# Side-chain swaps in a helical minibinder against Cmr5

A tyrosine in a loop near the N terminus stands out among the small and aliphatic residues of this site on Cmr5, a CRISPR type III-B/RAMP module-associated protein from Cyanophyceae. All structures and outcomes below were computed, so the binding effects, however plausible, remain predictions.

Target sequence: MAWKTYDLDQQAQNLVLTAKKRNSDSLNQAYKMRMAIAYGLERFWGEQLRLAKQDPDKAAFWKDTWAALVKIVDKAGITLPNDAVKADNTQAVQAMSEKLWKIPLEDQRVILAVLAQLCDAIVWWTQRYKD

Starting binder: SERRRRIRNLIELLANMIDARLDDDDITDEERAALERSREAVEAASEGNLSPIREAAREIRSNPILQVIYELMIKLLAARFPDEQ

Structure prediction before any mutation:
């Protein structure tokens, strides 16, 4: 794992520790986040909305992970939307989905690759802190 | 400046993504050699010399496994040489 020159490992550690402090049960979302990457950015983003009412601590872990991704790719000049959207605002949800669909494919590939590395680090830190 | 900061950030991200691929057990010897030359090109870029990045990009442009690294090299060159779009 070669994250020495870009602070992804520290970002992942902070995400996991923050999630654990809210609710240690929410750490079971780490593997689900890694698996969700295969379904694309819109599905990944949407999990924070799906979970918001029923398990807000889990939703917060997904939301914080997306926010970290936004900051990381912004450093490389890639804009990843992070509009504040409530699940019951169907028009805002739809508008956000359209923004994500319109990201150029070359940028989507970079964002997904960075997300995969971030989620791999998150899974690793989750195993460290489960005990 | 914003441009210098963007170039620095792209170099750091590019190094990270190359190192992540070098840690993969399932890359071919040819892919490993190309990644090692790409890593050397990133070091040259950190010293201000982006000619090796151009050479590395040409070498890897047709390999789909290295496509993200290629895209980051293109973004780095575009940030340094914005008039060449």
């Amino acid at each position: 794992m070669a994250w020495k020159t870009y602070d992804l490992d520290q970002q992942a550690q902070n995400l996991v520790l923050t999630a654990k402090k809210r609710n240690s049960d929410s750490l079971n979302q780490a593997y689900k986040m890694r698996m969700a990457i295969a379904y694309g950015l819109e599905r990944f983003w949407g999990e924070q909305l799906r979970l918001a009412k029923q398990d807000p601590d889990k939703a917060a872990f997904w939301k914080d992970t997306w926010a970290a991704l936004v900051k990381i790719v912004d450093k490389a000049g890639i804009t990843l939307p992070n509009d504040a959207v409530k699940a019951d605002n169907t028009q805002a949800v739809q508008a956000m989905s359209e923004k994500l669909w319109k990201i150029p494919l070359e940028d989507q590939r970079v964002i997904l690759a960075v997300l995969a590395q971030l989620c791999d680090a998150i899974v690793w830190w989750t195993q460290r802190y489960k005990d | 400046s914003e441009r210098r900061r963007r170039i620095r950030n792209l170099i750091e991200l590019l190094a990270n993504m190359i190192d992540a691929r070098l840690d993969d057990d399932d890359i071919t010897d040819e892919e490993r050699a190309a990644l090692e030359r790409s890593r050397e090109a990133v070091e040259a870029a950190s010293e201000g010399n982006l000619s090796p990045i151009r050479e590395a990009a040409r070498e890897i442009r047709s390999n789909p496994i290295l496509q993200v690294i290629y895209e980051l090299m293109i973004k780095l060159l575009a940030a340094r040489f914005p008039d060449e779009q």

The 85-residue binder began with two helices against the target. In helix 1, R6, N9 and L10 lay along target residues 75 to 77, E12 and L13 met the target's tyrosine, Y6, and M17 covered target A113, V114 and Q117. In helix 4, V68 and L72 touched target V110, while E71 and K75 formed salt bridges with target R109 and D107, respectively.

Every swap was made in the binder, and each variant was compared with the parent sequence, the best design up to that point.

## L10->I/N16->V/K75->F

L10->I/N16->V/K75->F ranked far lower than the parent sequence, with no reliable docked position. Phenylalanine could not keep the salt bridge from binder K75 to target D107. Isoleucine and valine, both β-branched, may also have suited helix 1 poorly, but the three effects could not be separated.

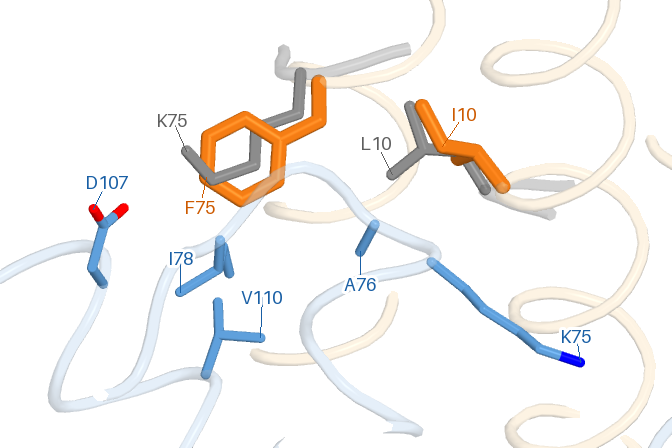
K75->F and L10->I near target A76, I78 and D107, with old side chains in gray, new ones in orange and target residues in blue. Each close-up shows one of several predicted models, with close polar atoms joined by dashes; the discussion ignores those that don't recur across predictions.

## M17->F/D23->E/K75->S

The predicted effect of M17->F/D23->E/K75->S was negative, and the binder docked differently. F17 lay against target Y31, R34, M35 and V123 instead of the methionine's patch around V114. E23 formed a salt bridge with target K32, while S75 made no lasting contact. The new contacts apparently did not make up for the old.

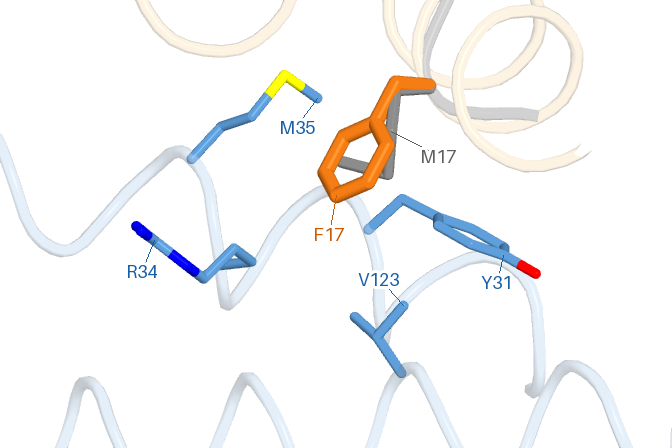
M17->F beside target Y31, R34, M35 and V123, with the old binder overlaid on the new pose.

## R6->N/L10->M/D19->M

R6->N/L10->M/D19->M ranked lower and could not be placed with confidence. Binder R6 had hydrogen-bonded to the backbone of target K75 and, like L10, rested on target A76. Asparagine may have been too short for that role, though the methionines could also have contributed. D19 had made no consistent contact.

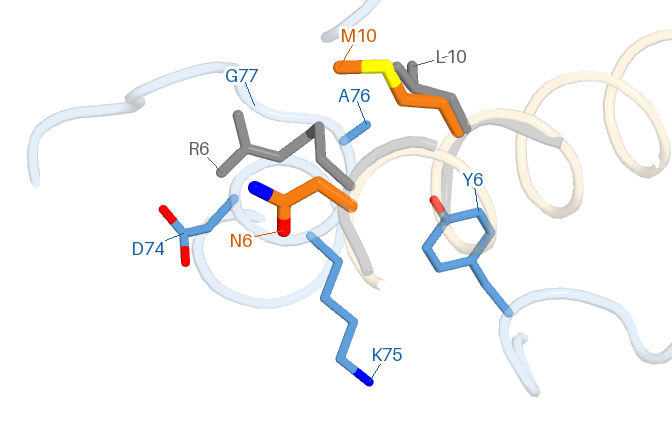
R6->N and L10->M near target K75, A76 and G77.

## L13->M

L13->M had a positive predicted effect and became the parent sequence. This helix 1 position kept target Y6 but exchanged V114 for A76, perhaps because unbranched methionine fitted more easily between the tyrosine and the alanine. Binder N16 gained a hydrogen bond to target Q117, while A20 lost its contact with Q117 and E71 its salt bridge with target R109.

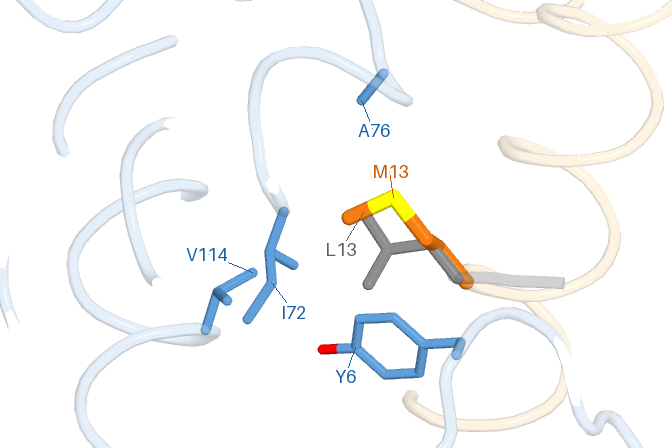
L13->M among target Y6, I72, A76 and V114.

## K75->R

K75->R ranked about level with the parent sequence and was not kept. Like lysine, arginine touched target I78 and paired with D107, as expected for another long cation. The bridge from binder E71 to target R109 returned, but binder N16 lost its bond to Q117 and binder Q67 its contact with R109.

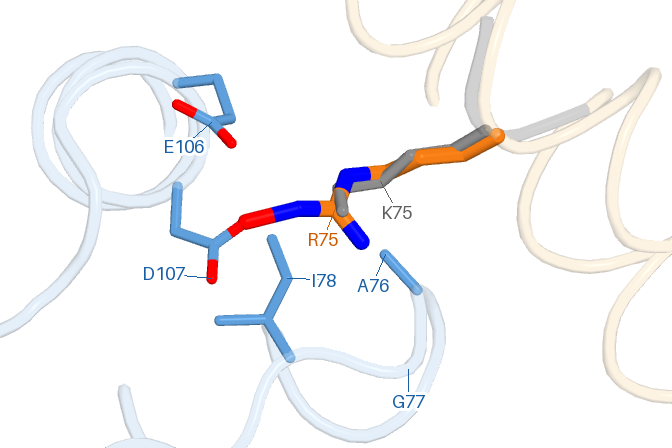
K75->R beside target I78, E106 and D107.

## M13->F/N16->S/K75->R

For M13->F/N16->S/K75->R, the predicted effect was strongly negative. The binder shifted, F13 left target Y6 for I72, K75 and A76, and S16 retained neither of asparagine's partners, target Y6 and Q117. Binder R6 also lost its contacts. R75 still paired with target D107 and had been neutral alone, which suggested that the helix 1 swaps were responsible.

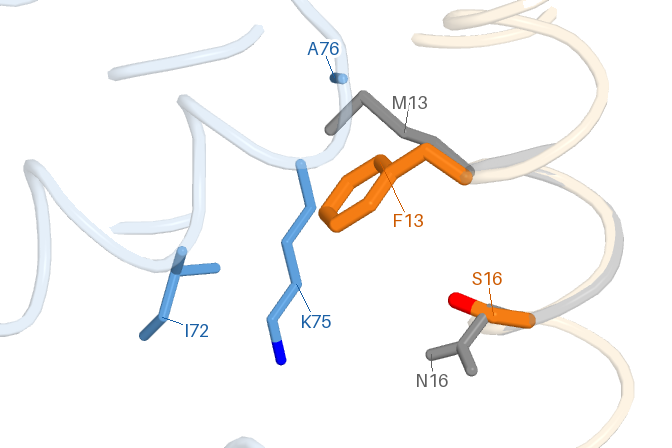
M13->F and N16->S with target I72, K75 and A76, the old binder overlaid on the new pose.

## I11->W

On its own, I11->W ranked far lower and changed the docking arrangement. Neither side chain touched the target consistently, so the contacts did not explain the result. The large indole may have disturbed the binder's own packing around helix 1.

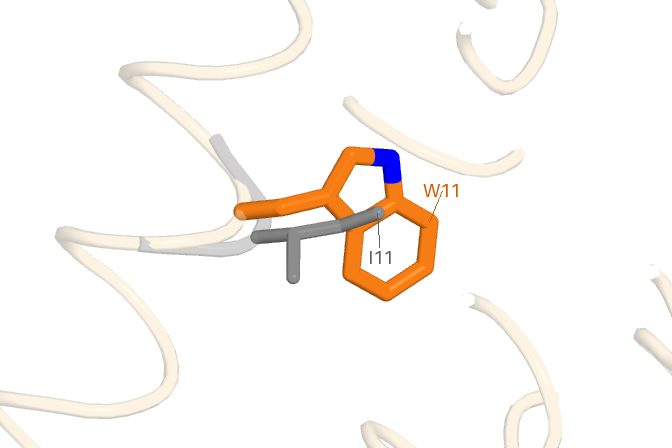
I11->W, with the old binder overlaid on the new pose and no target residue near enough to draw.

## N9->E/M13->E/N16->R

N9->E/M13->E/N16->R fell far down the ranking, and the binder moved to another surface. E13 met target V123 and Q127, E9 only grazed Q127, and R16 lay against target Y31, close to the like charge of K130. Putting a carboxylate where methionine had covered target Y6 and A76 plausibly disfavored the original site, although it was not tested alone.

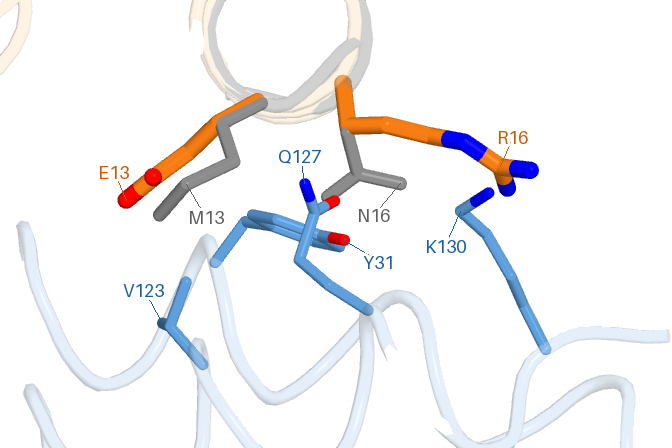
M13->E and N16->R near target Y31, V123, Q127 and K130, with the old binder overlaid on the new pose.

## N9->Q/E12->A/E71->L

N9->Q/E12->A/E71->L ranked higher, and all three swaps were carried forward. Q9, one methylene longer than asparagine, kept target K75, added A76 and hydrogen-bonded to the backbone of I72. A12 gave up glutamate's hydrogen bond to target T5 but lay against both W3 and Y6. In helix 4, L71 extended the contact with target E106 to R109 and V110, and removed a negative charge beside that glutamate.

Binder R6 lost its backbone hydrogen bond. Closer nonpolar packing may have outweighed the lost bonds, but no single swap could be credited.

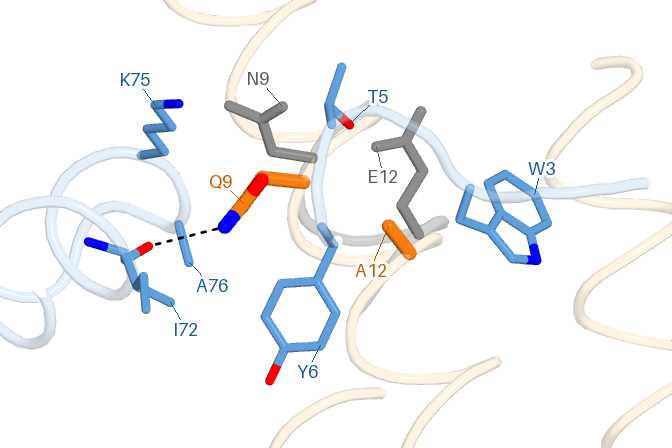
N9->Q and E12->A against target W3, Y6, I72, K75 and A76.

## L10->V/A12->G/N16->R

A large negative effect was predicted for L10->V/A12->G/N16->R, which had no dependable binding mode. Valine shortened the side chain facing target A76, glycine removed the methyl against W3 and Y6, and arginine replaced the amide bonded to Q117. Glycine and valine could also have destabilized helix 1.

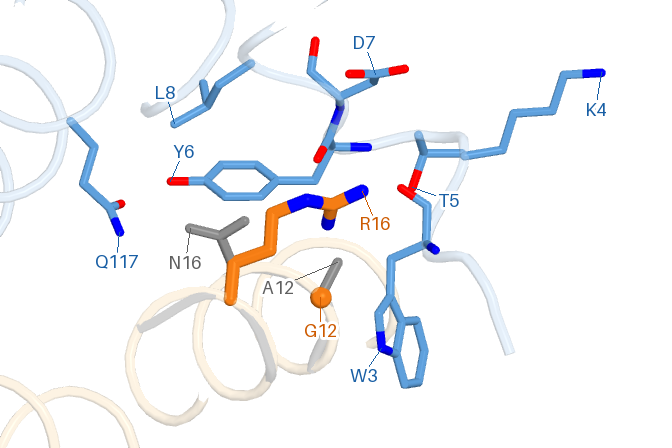
N16->R and A12->G near target W3, Y6 and Q117, with the variant overlaid on the earlier pose.

## I11->W/A12->Y/A20->M

I11->W/A12->Y/A20->M ranked far below the parent sequence, and its placement was uncertain. Binder I11 and A12 by then both touched target W3, where two large rings may not have fitted. A20 had only brushed target Q117. Since I11->W had been strongly unfavorable alone, it may have been enough to cause this result.

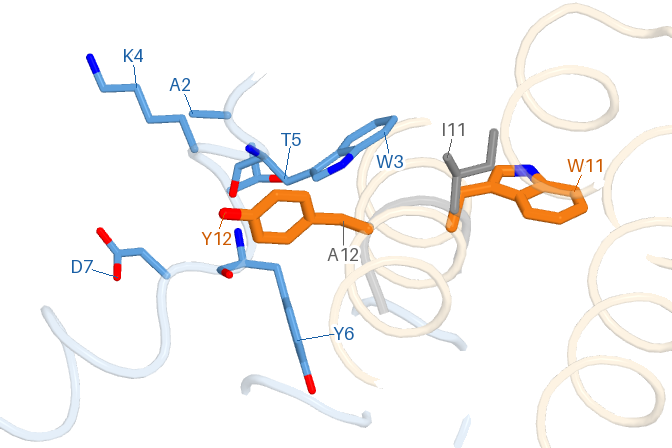
A12->Y and I11->W near target W3, T5 and Y6, with the variant overlaid on the earlier pose.

## L10->R/N16->L/L71->F

With L10->R/N16->L/L71->F, the predicted effect was sharply negative and no credible complex emerged. Arginine brought a charge to the nonpolar contact with target A76, and leucine could not keep asparagine's hydrogen bond to Q117. Phenylalanine added bulk facing target E106, R109 and V110. Any of these could have mattered.

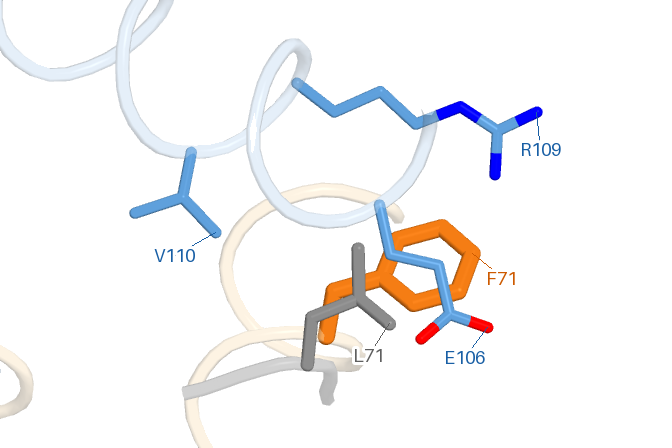
L71->F beside target E106, R109 and V110.

## R6->E/L10->I/N16->S

R6->E/L10->I/N16->S ranked lower and adopted another orientation. E6 and I10 had no stable partners, whereas arginine and leucine had both rested on target A76. S16 left target Y6 and Q117 to touch Y31 and hydrogen-bond to Q127 and K130. Altering both ends of this helix 1 stretch may have loosened its hold on the site.

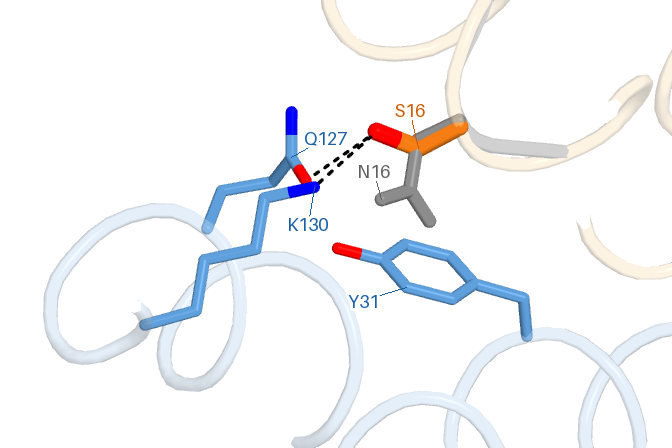
N16->S near target Y31, Q127 and K130, with the old binder overlaid on the new pose.

## R6->K/Q9->R/Q67->Y

R6->K/Q9->R/Q67->Y ranked much lower, without a trustworthy pose. R9 replaced the amide bonded to the target I72 backbone with a cation that could have been repelled by target K75. K6 kept the charge but not the shape of the arginine on target A76 and G77, and Y67 put a ring where glutamine had met target R109. Their separate effects remained unknown.

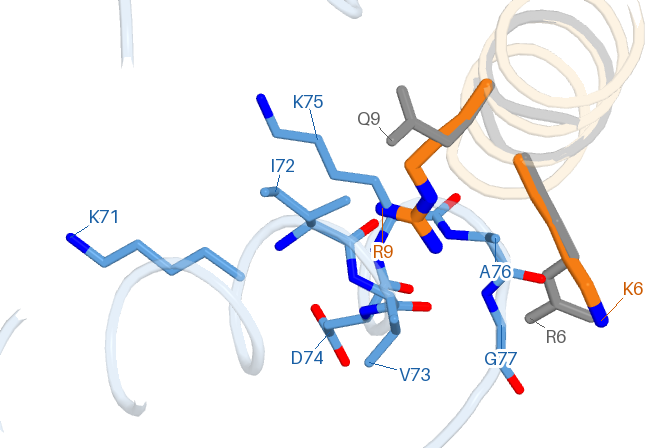
Q9->R and R6->K near target I72, K75, A76 and G77, with the variant overlaid on the earlier pose.

## R21->K/N49->D/K75->R

The predicted effect of R21->K/N49->D/K75->R was positive, making it the new parent sequence. Position 21 in helix 1 and position 49 in a loop had no regular target contact before or after. R75 kept lysine's contact with target I78 and its salt bridge with D107, and this swap alone had been neutral in an earlier background. The contacts therefore left the gain unexplained.

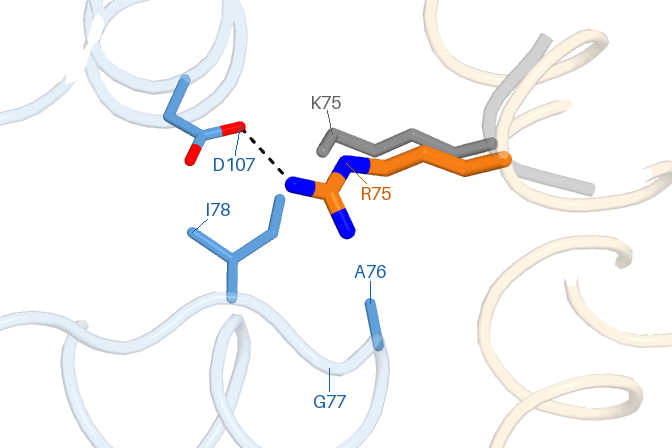
K75->R next to target I78 and D107.

## Q9->E/A12->E/M13->R

Q9->E/A12->E/M13->R ranked far lower and yielded no convincing complex. It placed three charges on the face of helix 1 that had covered target W3, Y6 and A76. Glutamate had been tolerated at position 12 in earlier designs, so suspicion fell more on E9 and on the cost of burying R13.

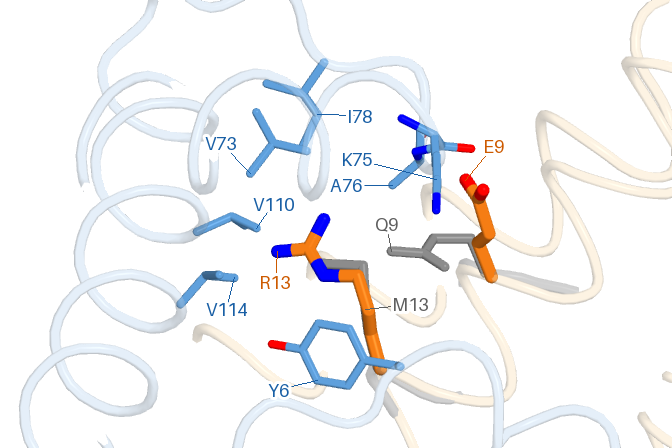
M13->R and Q9->E near target Y6, K75, A76 and V114, with the variant overlaid on the earlier pose.

## I11->L/M13->E/N16->R

The prediction for I11->L/M13->E/N16->R was strongly negative, with the docking unresolved. I11->L was a conservative change beside target W3. The other two swaps, which replaced both neighbors of target Y6 with charged residues, had already appeared together in a much lower-ranked variant and seemed the likelier cause.

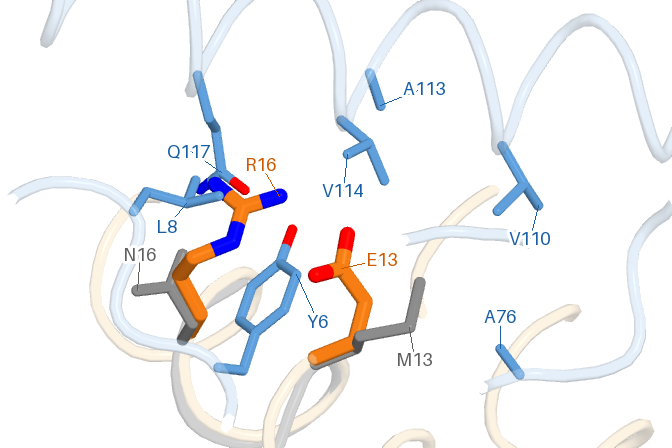
M13->E and N16->R near target Y6, A76 and Q117, with the variant overlaid on the earlier pose.

## Q9->E/R39->K/S46->D

Q9->E/R39->K/S46->D ranked lower. E9 still touched target K75 but lost A76 and the hydrogen bond to the I72 backbone, and binder A12 lost target Y6. Positions 39 and 46, in helix 2, at most grazed target W3. This pointed to position 9, where a carboxylate cannot donate a hydrogen bond to a backbone carbonyl as an amide can.

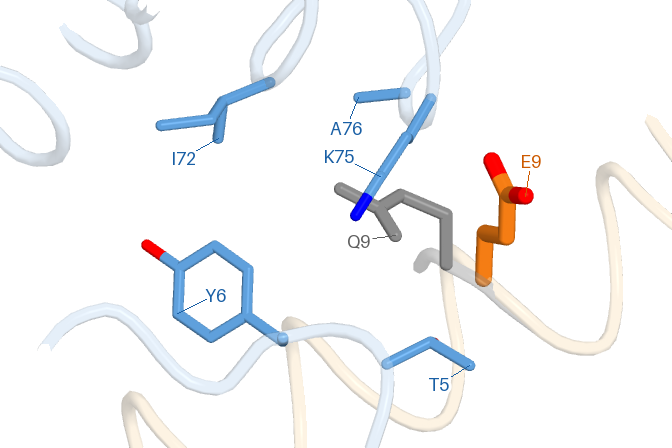
Q9->E beside target I72, K75 and A76.

## L72->F

The single swap L72->F had a large negative predicted effect, leaving no well-defined pose. Leucine in helix 4 had rested on target V110. Because both side chains are hydrophobic, the size or rigidity of the ring was the probable problem, either against the target or within the binder.

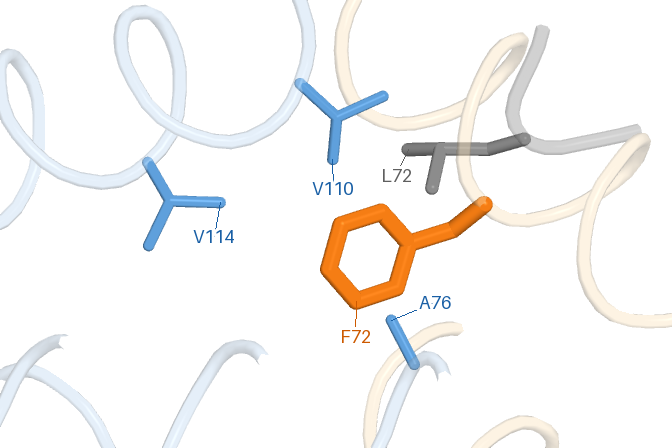
L72->F near target A76, V110 and V114.

## The final design

The best design carried N9->Q/E12->A/L13->M/R21->K/N49->D/E71->L/K75->R. It ranked far higher than the starting binder, and its interface was predicted with confidence.

Final binder: SERRRRIRQLIAMLANMIDAKLDDDDITDEERAALERSREAVEAASEGDLSPIREAAREIRSNPILQVIYLLMIRLLAARFPDEQ

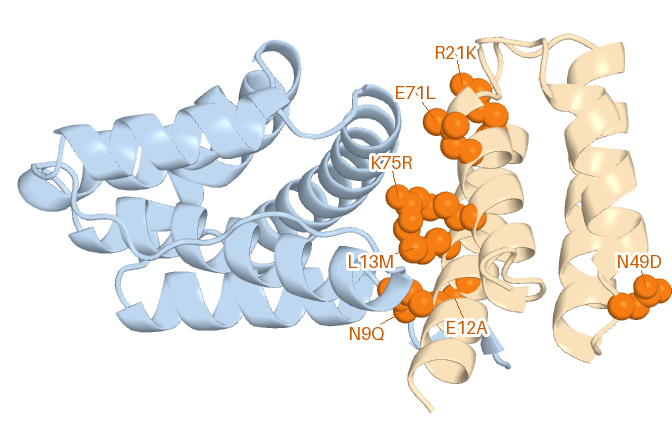
The final complex, with the target in pale blue, the binder in pale orange and side chains that differ from the start as orange spheres.

## What the predictions favor at this site

The predictions favored a largely nonpolar helix 1 face against target W3, Y6, A76 and V114, with binder L10, I11, a small A12, M13 and M17. Of these, only methionine at position 13 was isolated as an improvement. Amides supplied the hydrogen bonds, from binder Q9 to the target I72 backbone and from N16 to target Q117, while binder R6 covered target A76 and G77. On helix 4, the preferred design set aliphatic V68, L71 and L72 around target V110, with Q67 on target R109 and a long cation at position 75 for target D107.

The clearest changes to avoid were tryptophan at binder position 11 and phenylalanine at 72, each strongly unfavorable alone. Variants with a charge at 9 or 13, or with any tested replacement of R6, L10 or N16, also ranked lower, although those swaps always came with others.